Mutating a minibinder against a Lactobacillus DUF6978 family protein

The surface that the binder covers is a beta strand near the target's N-terminus, together with a neighbouring patch of nonpolar side chains. The target is a DUF6978 family protein from Lactobacillus, possibly just one domain, and the binder has 71 residues. All structures and binding effects here are computed rather than measured, and could be mistaken.

Target: MNLKSNNYVFFLDLNRKGHKRPKCTFQLREKRNKELPLVRIDIIGRPHQNPDGDFKWVNQVVKCPHLHRADFPKYGTHVAVPLLKDNGNFKLSEQDLNNLILCLKKALKFLNVEVALL

Starting binder: LRDLSNNITPEIDLSNRRDGEAEGTPRARSPDGSLEIQVDYRLDREDRLSLEIRELTSDRPASVRLVIPLR

Structure prediction before any mutation:
Amino acid sequence: MNLKSNNYVFFLDLNRKGHKRPKCTFQLREKRNKELPLVRIDIIGRPHQNPDGDFKWVNQVVKCPHLHRADFPKYGTHVAVPLLKDNGNFKLSEQDLNNLILCLKKALKFLNVEVALL
Amino acid sequence: LRDLSNNITPEIDLSNRRDGEAEGTPRARSPDGSLEIQVDYRLDREDRLSLEIRELTSDRPASVRLVIPLR
Repeated sequence: MNLKSNNYVFFLDLNRKGHKRPKCTFQLREKRNKELPLVRIDIIGRPHQNPDGDFKWVNQVVKCPHLHRADFPKYGTHVAVPLLKDNGNFKLSEQDLNNLILCLKKALKFLNVEVALL
Repeated sequence: LRDLSNNITPEIDLSNRRDGEAEGTPRARSPDGSLEIQVDYRLDREDRLSLEIRELTSDRPASVRLVIPLR
């Protein structure tokens, strides 16, 4: 079923395959703007180096899971917001990393608490 | 060739918007059927899009919830 709205059609993309490492990403984007997500959640993947600036996570290397928002003031998607609290533990064993579906299931369950508080 | 096993793309259709509101529960399944996602979405009159993303192939359901202002 195709999406339509007040001039917007949105997709939520899930990419679970990593070529060298497990990679799992949710993103919401307008149908015609594949290169600019409105929201992206990188559940499993590379850490993100945040830029210098005047925001909470300045200059941090933010591990997954993390969130990018196109509407983040001034910086847009160049800033990753951590989805784990300082004491939060999202752990995947080496056995888990060999099973991408298991990784996705664990990440979805864990993130349900963190993302809902945003 | 095809990257179908790598993508699960549930579509969020806001064309049924009535009185500034919309809702739906689209599903998407990986090409090999090993993973299925359901998205429960609601758009309110203030253009806040609530999503609940559920994974359906597990005996223990898992979900993530987002609230995204579109304006």

At the start, binder I8, P10 and I12 form backbone hydrogen bonds with target L14, L12 and F10, respectively. Mutations are always in the binder, and each variant is compared with its parent, the best design so far.

How does the T57W substitution alter the interaction between binder and target?

Prediction: It leaves the interaction essentially unaltered. Neither threonine nor tryptophan at this loop position keeps in contact with the target, so the large ring apparently has nothing to grip. Some packing changes elsewhere, and the parent stays.

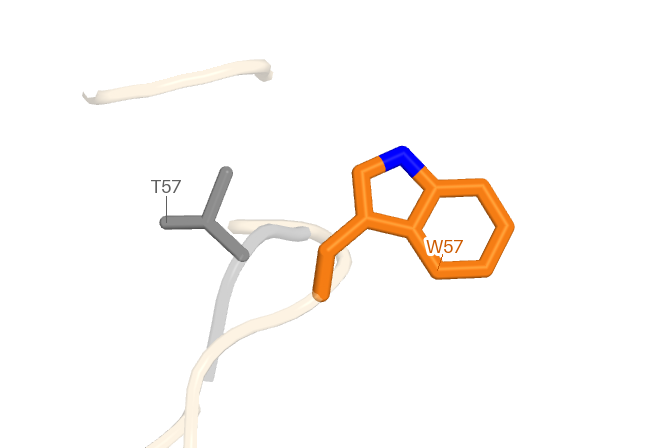
T57W, with the old side chain gray and the new one orange; target residues, blue in these close-ups, are too distant to appear. These views use one predicted model apiece and draw its polar contacts as dashes; some don't hold up in repeat predictions, and the text doesn't count them.

Is binding lower or higher after E11D+D32T?

Prediction: Lower. In the parent, E11 on the binder's first strand rests against target F11, while loop residue D32 has no steady contact. The variant cannot be placed reliably, and the two mutations cannot yet be separated.

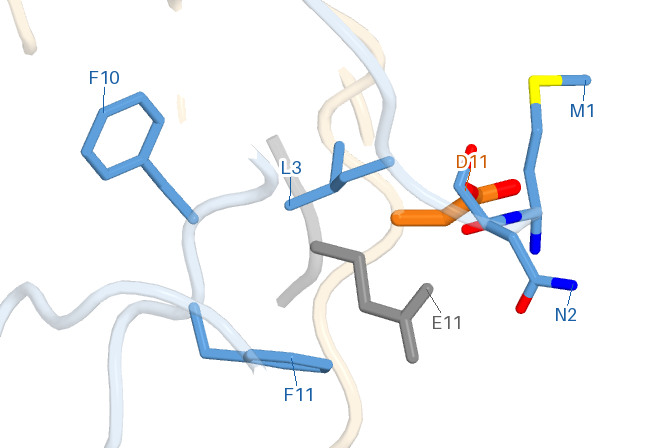
E11D overlaid on the parent's pose, with target M1, N2, L3, F10 and F11.

Does the R17F+D32V variant bind more tightly than the parent?

Prediction: No, less tightly. Binder R17 lies against target N6 in the parent. Both mutations replace charged loop residues with nonpolar ones, which may suit exposed sites poorly, but the modelled complex is too uncertain to show a cause.

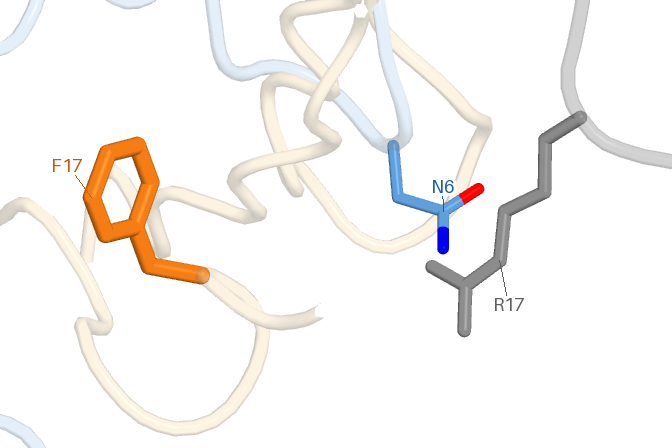
R17F overlaid on the parent's pose, near target N6.

What does S58A+L70Y do to the interaction?

Prediction: It changes little, though the variant's placement is doubtful. In the parent's loops, S58 has no steady contact and L70 touches target F10. Tyrosine might preserve that nonpolar contact, but this is conjecture, and neither mutation is kept.

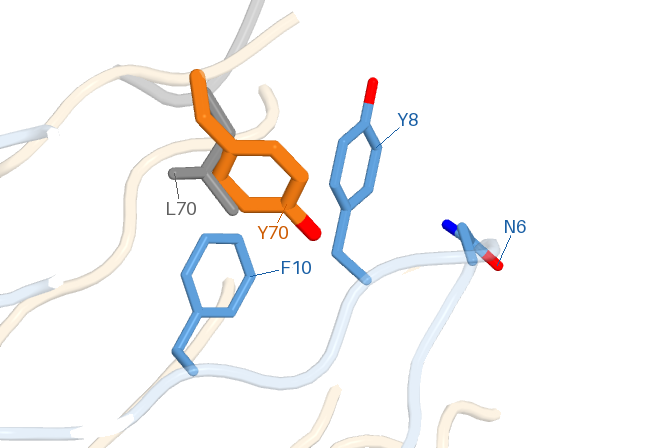
L70Y overlaid on the parent's pose, with target N6, Y8 and F10.

Is binding lower or higher after R17A?

Prediction: Neither; essentially the same. Alanine gives up the contact with target N6, and binder I68 leaves target V39. The arginine thus seems dispensable, so its removal alone probably does not explain R17F+D32V. The parent stays.

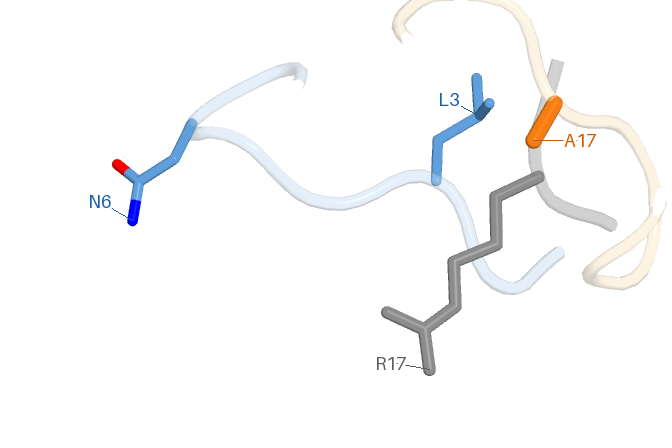
R17A beside target L3 and N6.

Does R65M+L70D bind more tightly than the parent?

Prediction: No, less tightly, and no dependable complex emerges. R65, on the binder's last strand, has no steady contact in the parent. Putting a charge where L70 meets the ring of target F10 is a plausible cost, although neither mutation is isolated.

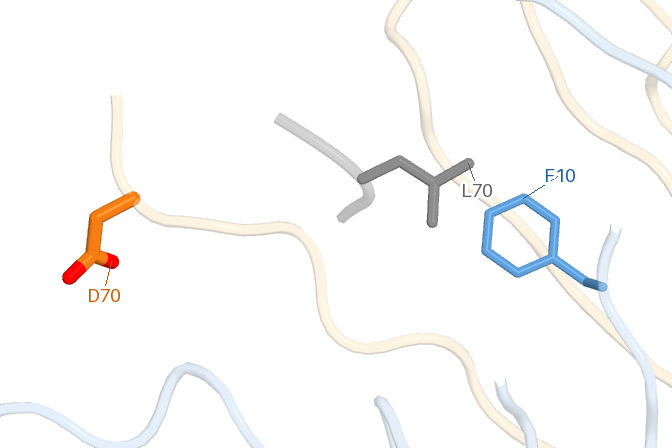
L70D overlaid on the parent's pose, near target F10.

How does N7D affect the interaction?

Prediction: It is about unchanged. Asparagine and aspartate at this first-strand position both only graze target L14 and N15, perhaps too lightly for the charge to matter. Binder L35 gains contact with target R16, among other shifts, but the parent stays.

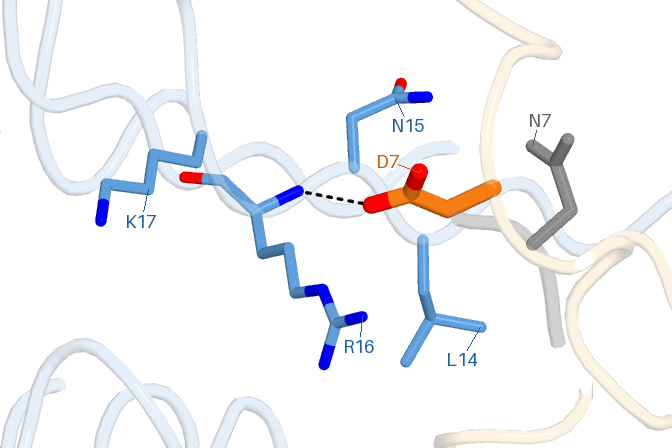
N7D with target L14, N15, R16 and K17.

Is binding lower or higher after E11D alone?

Prediction: Lower, with the binder's position uncertain. This mutation could therefore account for the E11D+D32T result. Aspartate keeps the charge but is a carbon shorter and less suited to strands, so it may reach target F11 poorly or unsettle the pairing.

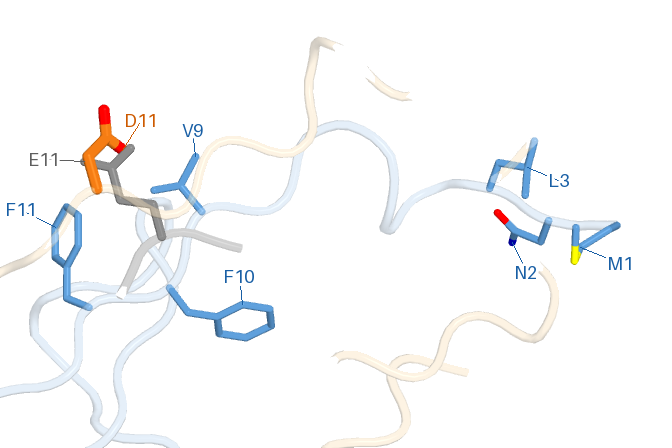
E11D with target M1, N2, L3, V9, F10 and F11.

Does E11D+I68V bind more tightly than the parent?

Prediction: No, less tightly. I68, on the binder's last strand, sits against target L28 and V39 in the parent, and valine offers less nonpolar surface. The variant has no reliable placement, but E11D already does that alone, leaving valine's effect unknown.

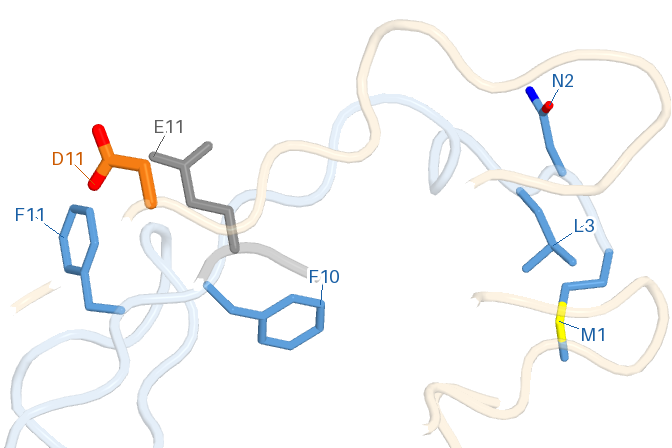
E11D with target M1, N2, L3, F10 and F11.

How does P10L+I12L alter the interaction?

Prediction: The interaction is enhanced, and this variant becomes the parent. Both first-strand positions keep their backbone hydrogen bonds, to target L12 and F10, although the proline's packing on target L12 goes. Binder S15 adds a backbone bond to target Y8. Proline lacks an amide hydrogen, so replacing it may allow a more regular strand, but the credit belongs to the pair.

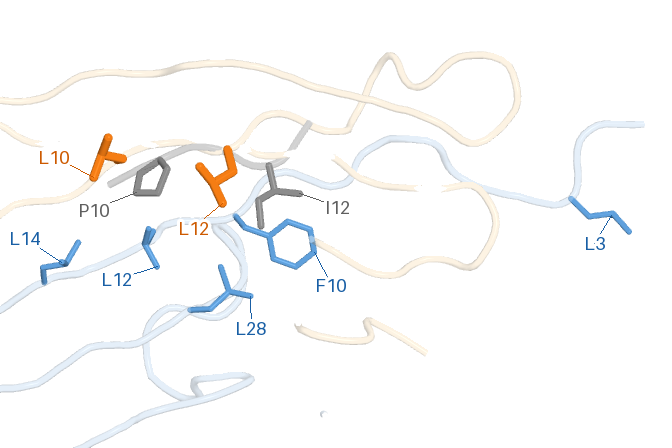
P10L+I12L with target L3, F10, L12, L14 and L28.

Is binding lower or higher after L12V+I37F+V64W?

Prediction: Much lower. In the parent, binder L12 pairs with target F10, while strand residues I37 and V64 meet a target helix, the former at I101 and the latter at L104 and K105. Two bulky rings may crowd that helix, but with no trustworthy complex the cause stays open.

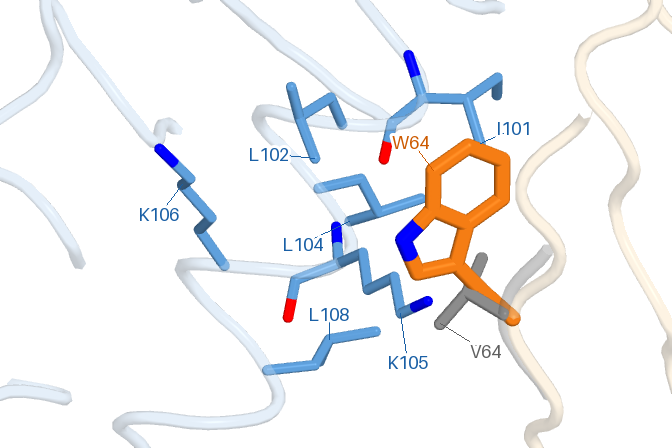
V64W overlaid on the parent's pose, with target I101, L102, L104, K105, K106 and L108.

Does N6Y+N7T+A22V bind more tightly than the parent?

Prediction: Yes, more tightly, and all three are carried forward. Binder Y6 keeps the backbone bond to target R16 and now also packs against it. Binder T7 hydrogen-bonds to target N15, which asparagine merely touched. Position 22, on the second strand, makes no steady contact either way. The first-strand gains are the likelier explanation, despite a lost salt bridge between binder E11 and target K31.

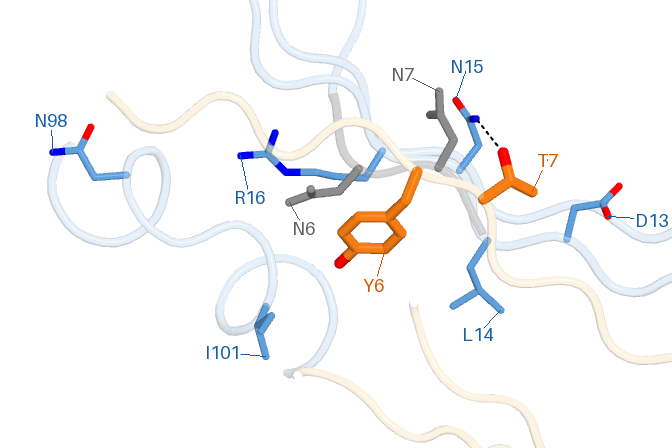
N6Y+N7T with target D13, L14, N15, R16, N98 and I101.

What does S15T+L70A do to the interaction?

Prediction: The interaction is diminished. Binder S15 touches target N7 and bonds to the backbone of target Y8, whereas threonine only leans on Y8. Alanine at 70 loses target F10, and binder I68 loses target L28. Either loop mutation could be responsible.

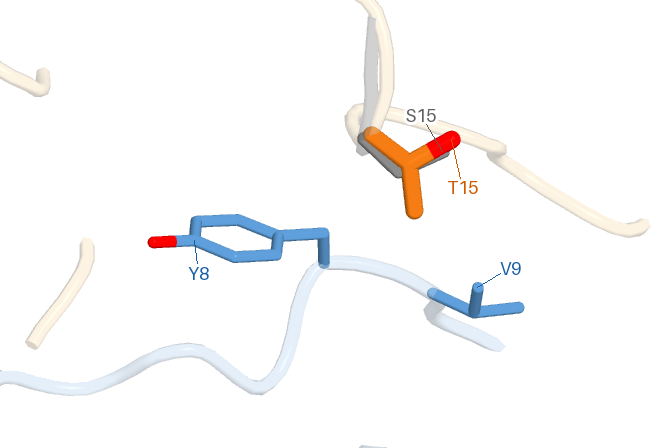
S15T near target Y8 and V9.

Is binding lower or higher after L35R+I53L?

Prediction: Higher, making this the new parent. Loop residue L35 has no steady contact, but arginine reaches target N98, packing against it and hydrogen-bonding to its backbone. Strand residue 53 keeps target L12 and F26 and, as leucine, adds I101. Binder R60 and V64 also gain contacts, with target N99 and I101, suggesting that the pair improves the fit around the helix.

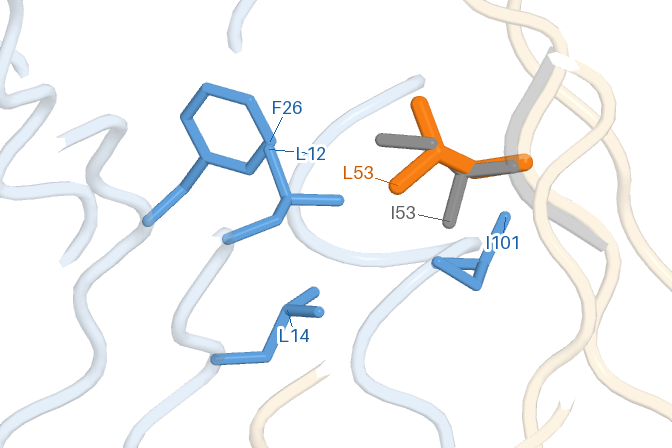
I53L with target L12, L14, F26 and I101.

Does L1Q bind more tightly than the parent?

Prediction: Yes, more tightly, and it is kept. The terminal leucine has no steady contact and glutamine only brushes target R16 and H19, yet the binder shifts. Binder R2 bonds to target R16, and binder D3 meets target K17 and G18. The strand pairing slides by two residues, so binder Y6 now partners target L14 instead of R16. The gain probably comes from this rearrangement, though the contacts do not reveal why glutamine prompts it.

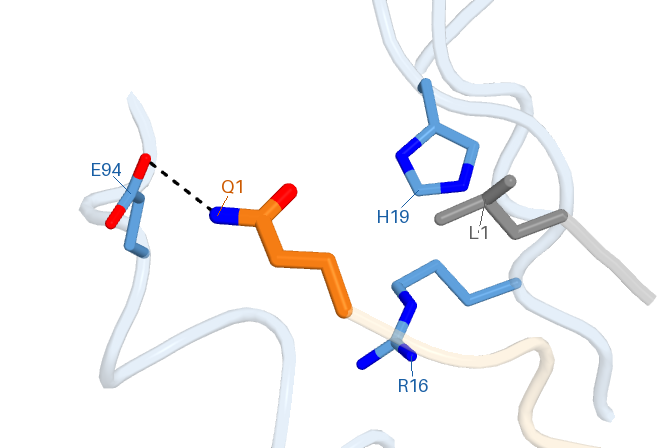
L1Q with target R16, H19 and E94.

How does Y6K alter the interaction?

Prediction: The interaction is diminished. Binder Y6 pairs with target L14 and packs against target L100, but lysine scarcely reaches either. The binder slides back, with its I8 bonding to target L14 and its R2 and D3 losing their contacts. A flexible, charged side chain seems a poor anchor among these leucines.

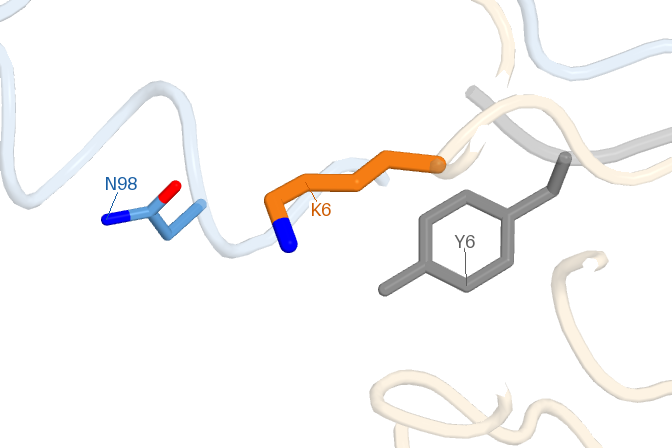
Y6K near target N98.

Is binding lower or higher after T7Y?

Prediction: Lower. Tyrosine keeps the hydrogen bond to target D13 but trades packing on target F11 for D13 and N15. Binder Y6 returns to target R16, and the R2 and D3 contacts again disappear. Compact, strand-favoring threonine may hold the newer alignment better.

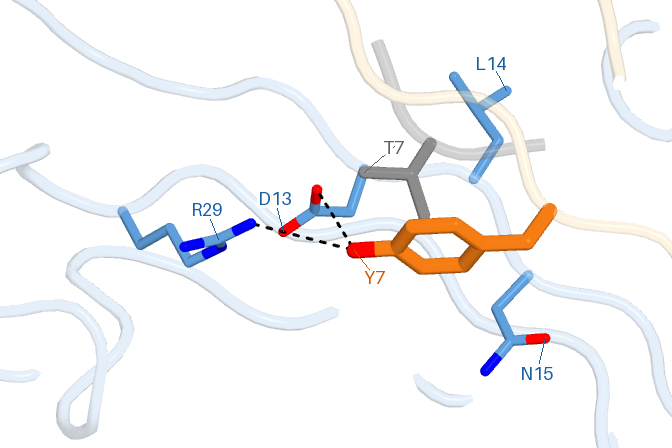
T7Y with target D13, L14, N15 and R29.

Does Y6L+L12N bind more tightly than the parent?

Prediction: No, far less tightly. Both positions keep their backbone bonds, but position 6 loses target L100, and the side chain at 12 moves from target F10 to Y8. Binder L14 and S15 also let go of target N6. Less packing, plus an asparagine ill-suited to strands, may loosen both ends of the pairing, though neither mutation is tested alone.

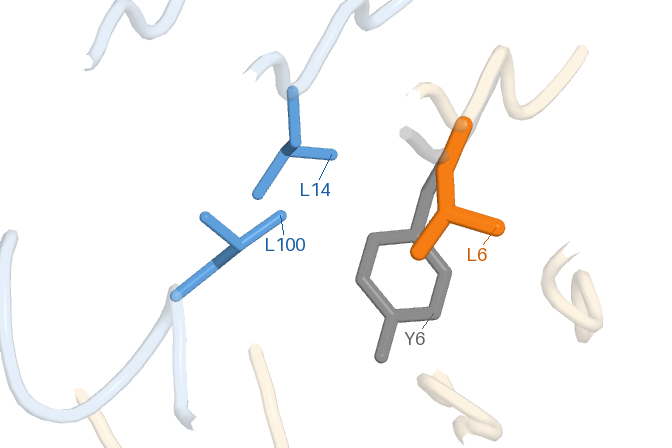
Y6L with target L14 and L100.

What does L12A+P69S do to the interaction?

Prediction: It leaves the interaction much as it is, and the parent stays. Binder A12 keeps the backbone bond to target Y8 and packs there instead of on F10. On the last strand, S69 keeps target L118 but loses L117. Losing the F10 contact at position 12 is therefore unlikely to explain Y6L+L12N by itself.

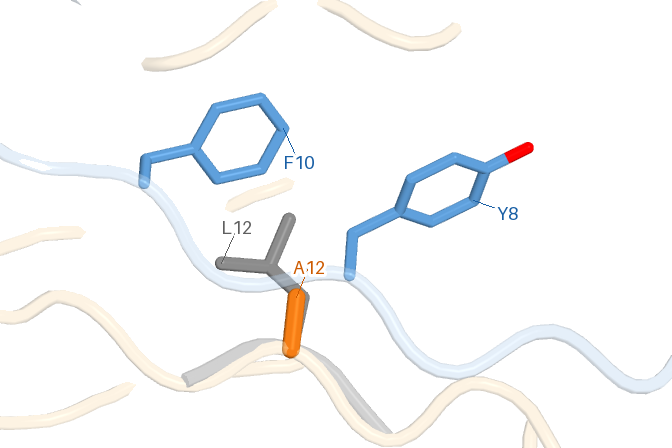
L12A with target Y8 and F10.

The best design overall is the L1Q variant, carrying L1Q+N6Y+N7T+P10L+I12L+A22V+L35R+I53L. It is predicted to bind far better than the starting binder, and its interface is modelled with confidence.

Final binder: QRDLSYTITLELDLSNRRDGEVEGTPRARSPDGSREIQVDYRLDREDRLSLELRELTSDRPASVRLVIPLR

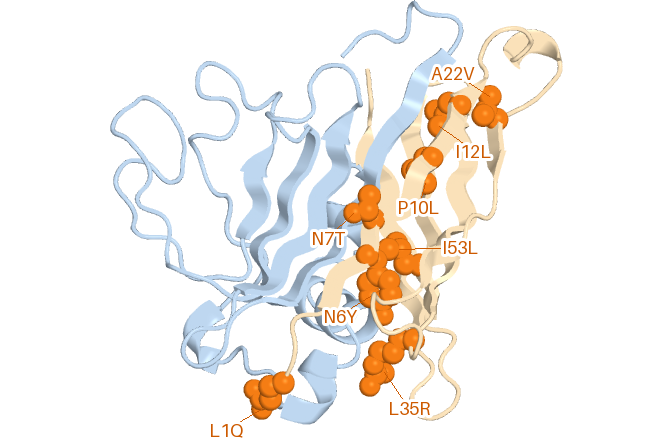
The final complex, with the target pale blue, the binder pale orange and side chains that differ from the start as orange spheres.

The predictions favor a long, regular strand paired with the target's exposed edge: binder L4, Y6, I8, L10 and L12 bond to the backbones of target R16, L14, L12, F10 and Y8, respectively. Along it, they prefer tyrosine at binder position 6 against target L100, threonine at 7 beside target F11 and D13, and a nonpolar residue at 12, where alanine appears tolerable. Polar binder residues Q1, R2 and D3 accompany this alignment.

They also favor medium-sized nonpolar side chains, such as binder I37, L53, V64, I68 and L70, over the target's F10, L12, F26, L28, I101 and L104, with binder R35 and R60 bonding around target N98 and D96. Several of these are supported only by modelled contacts or combined mutations.

The clearest mutations to avoid are Y6K, T7Y and, at least in the starting alignment, E11D. Evidence from combinations also cautions against asparagine at binder position 12, bulky rings at 37 and 64, and small or charged residues at 70.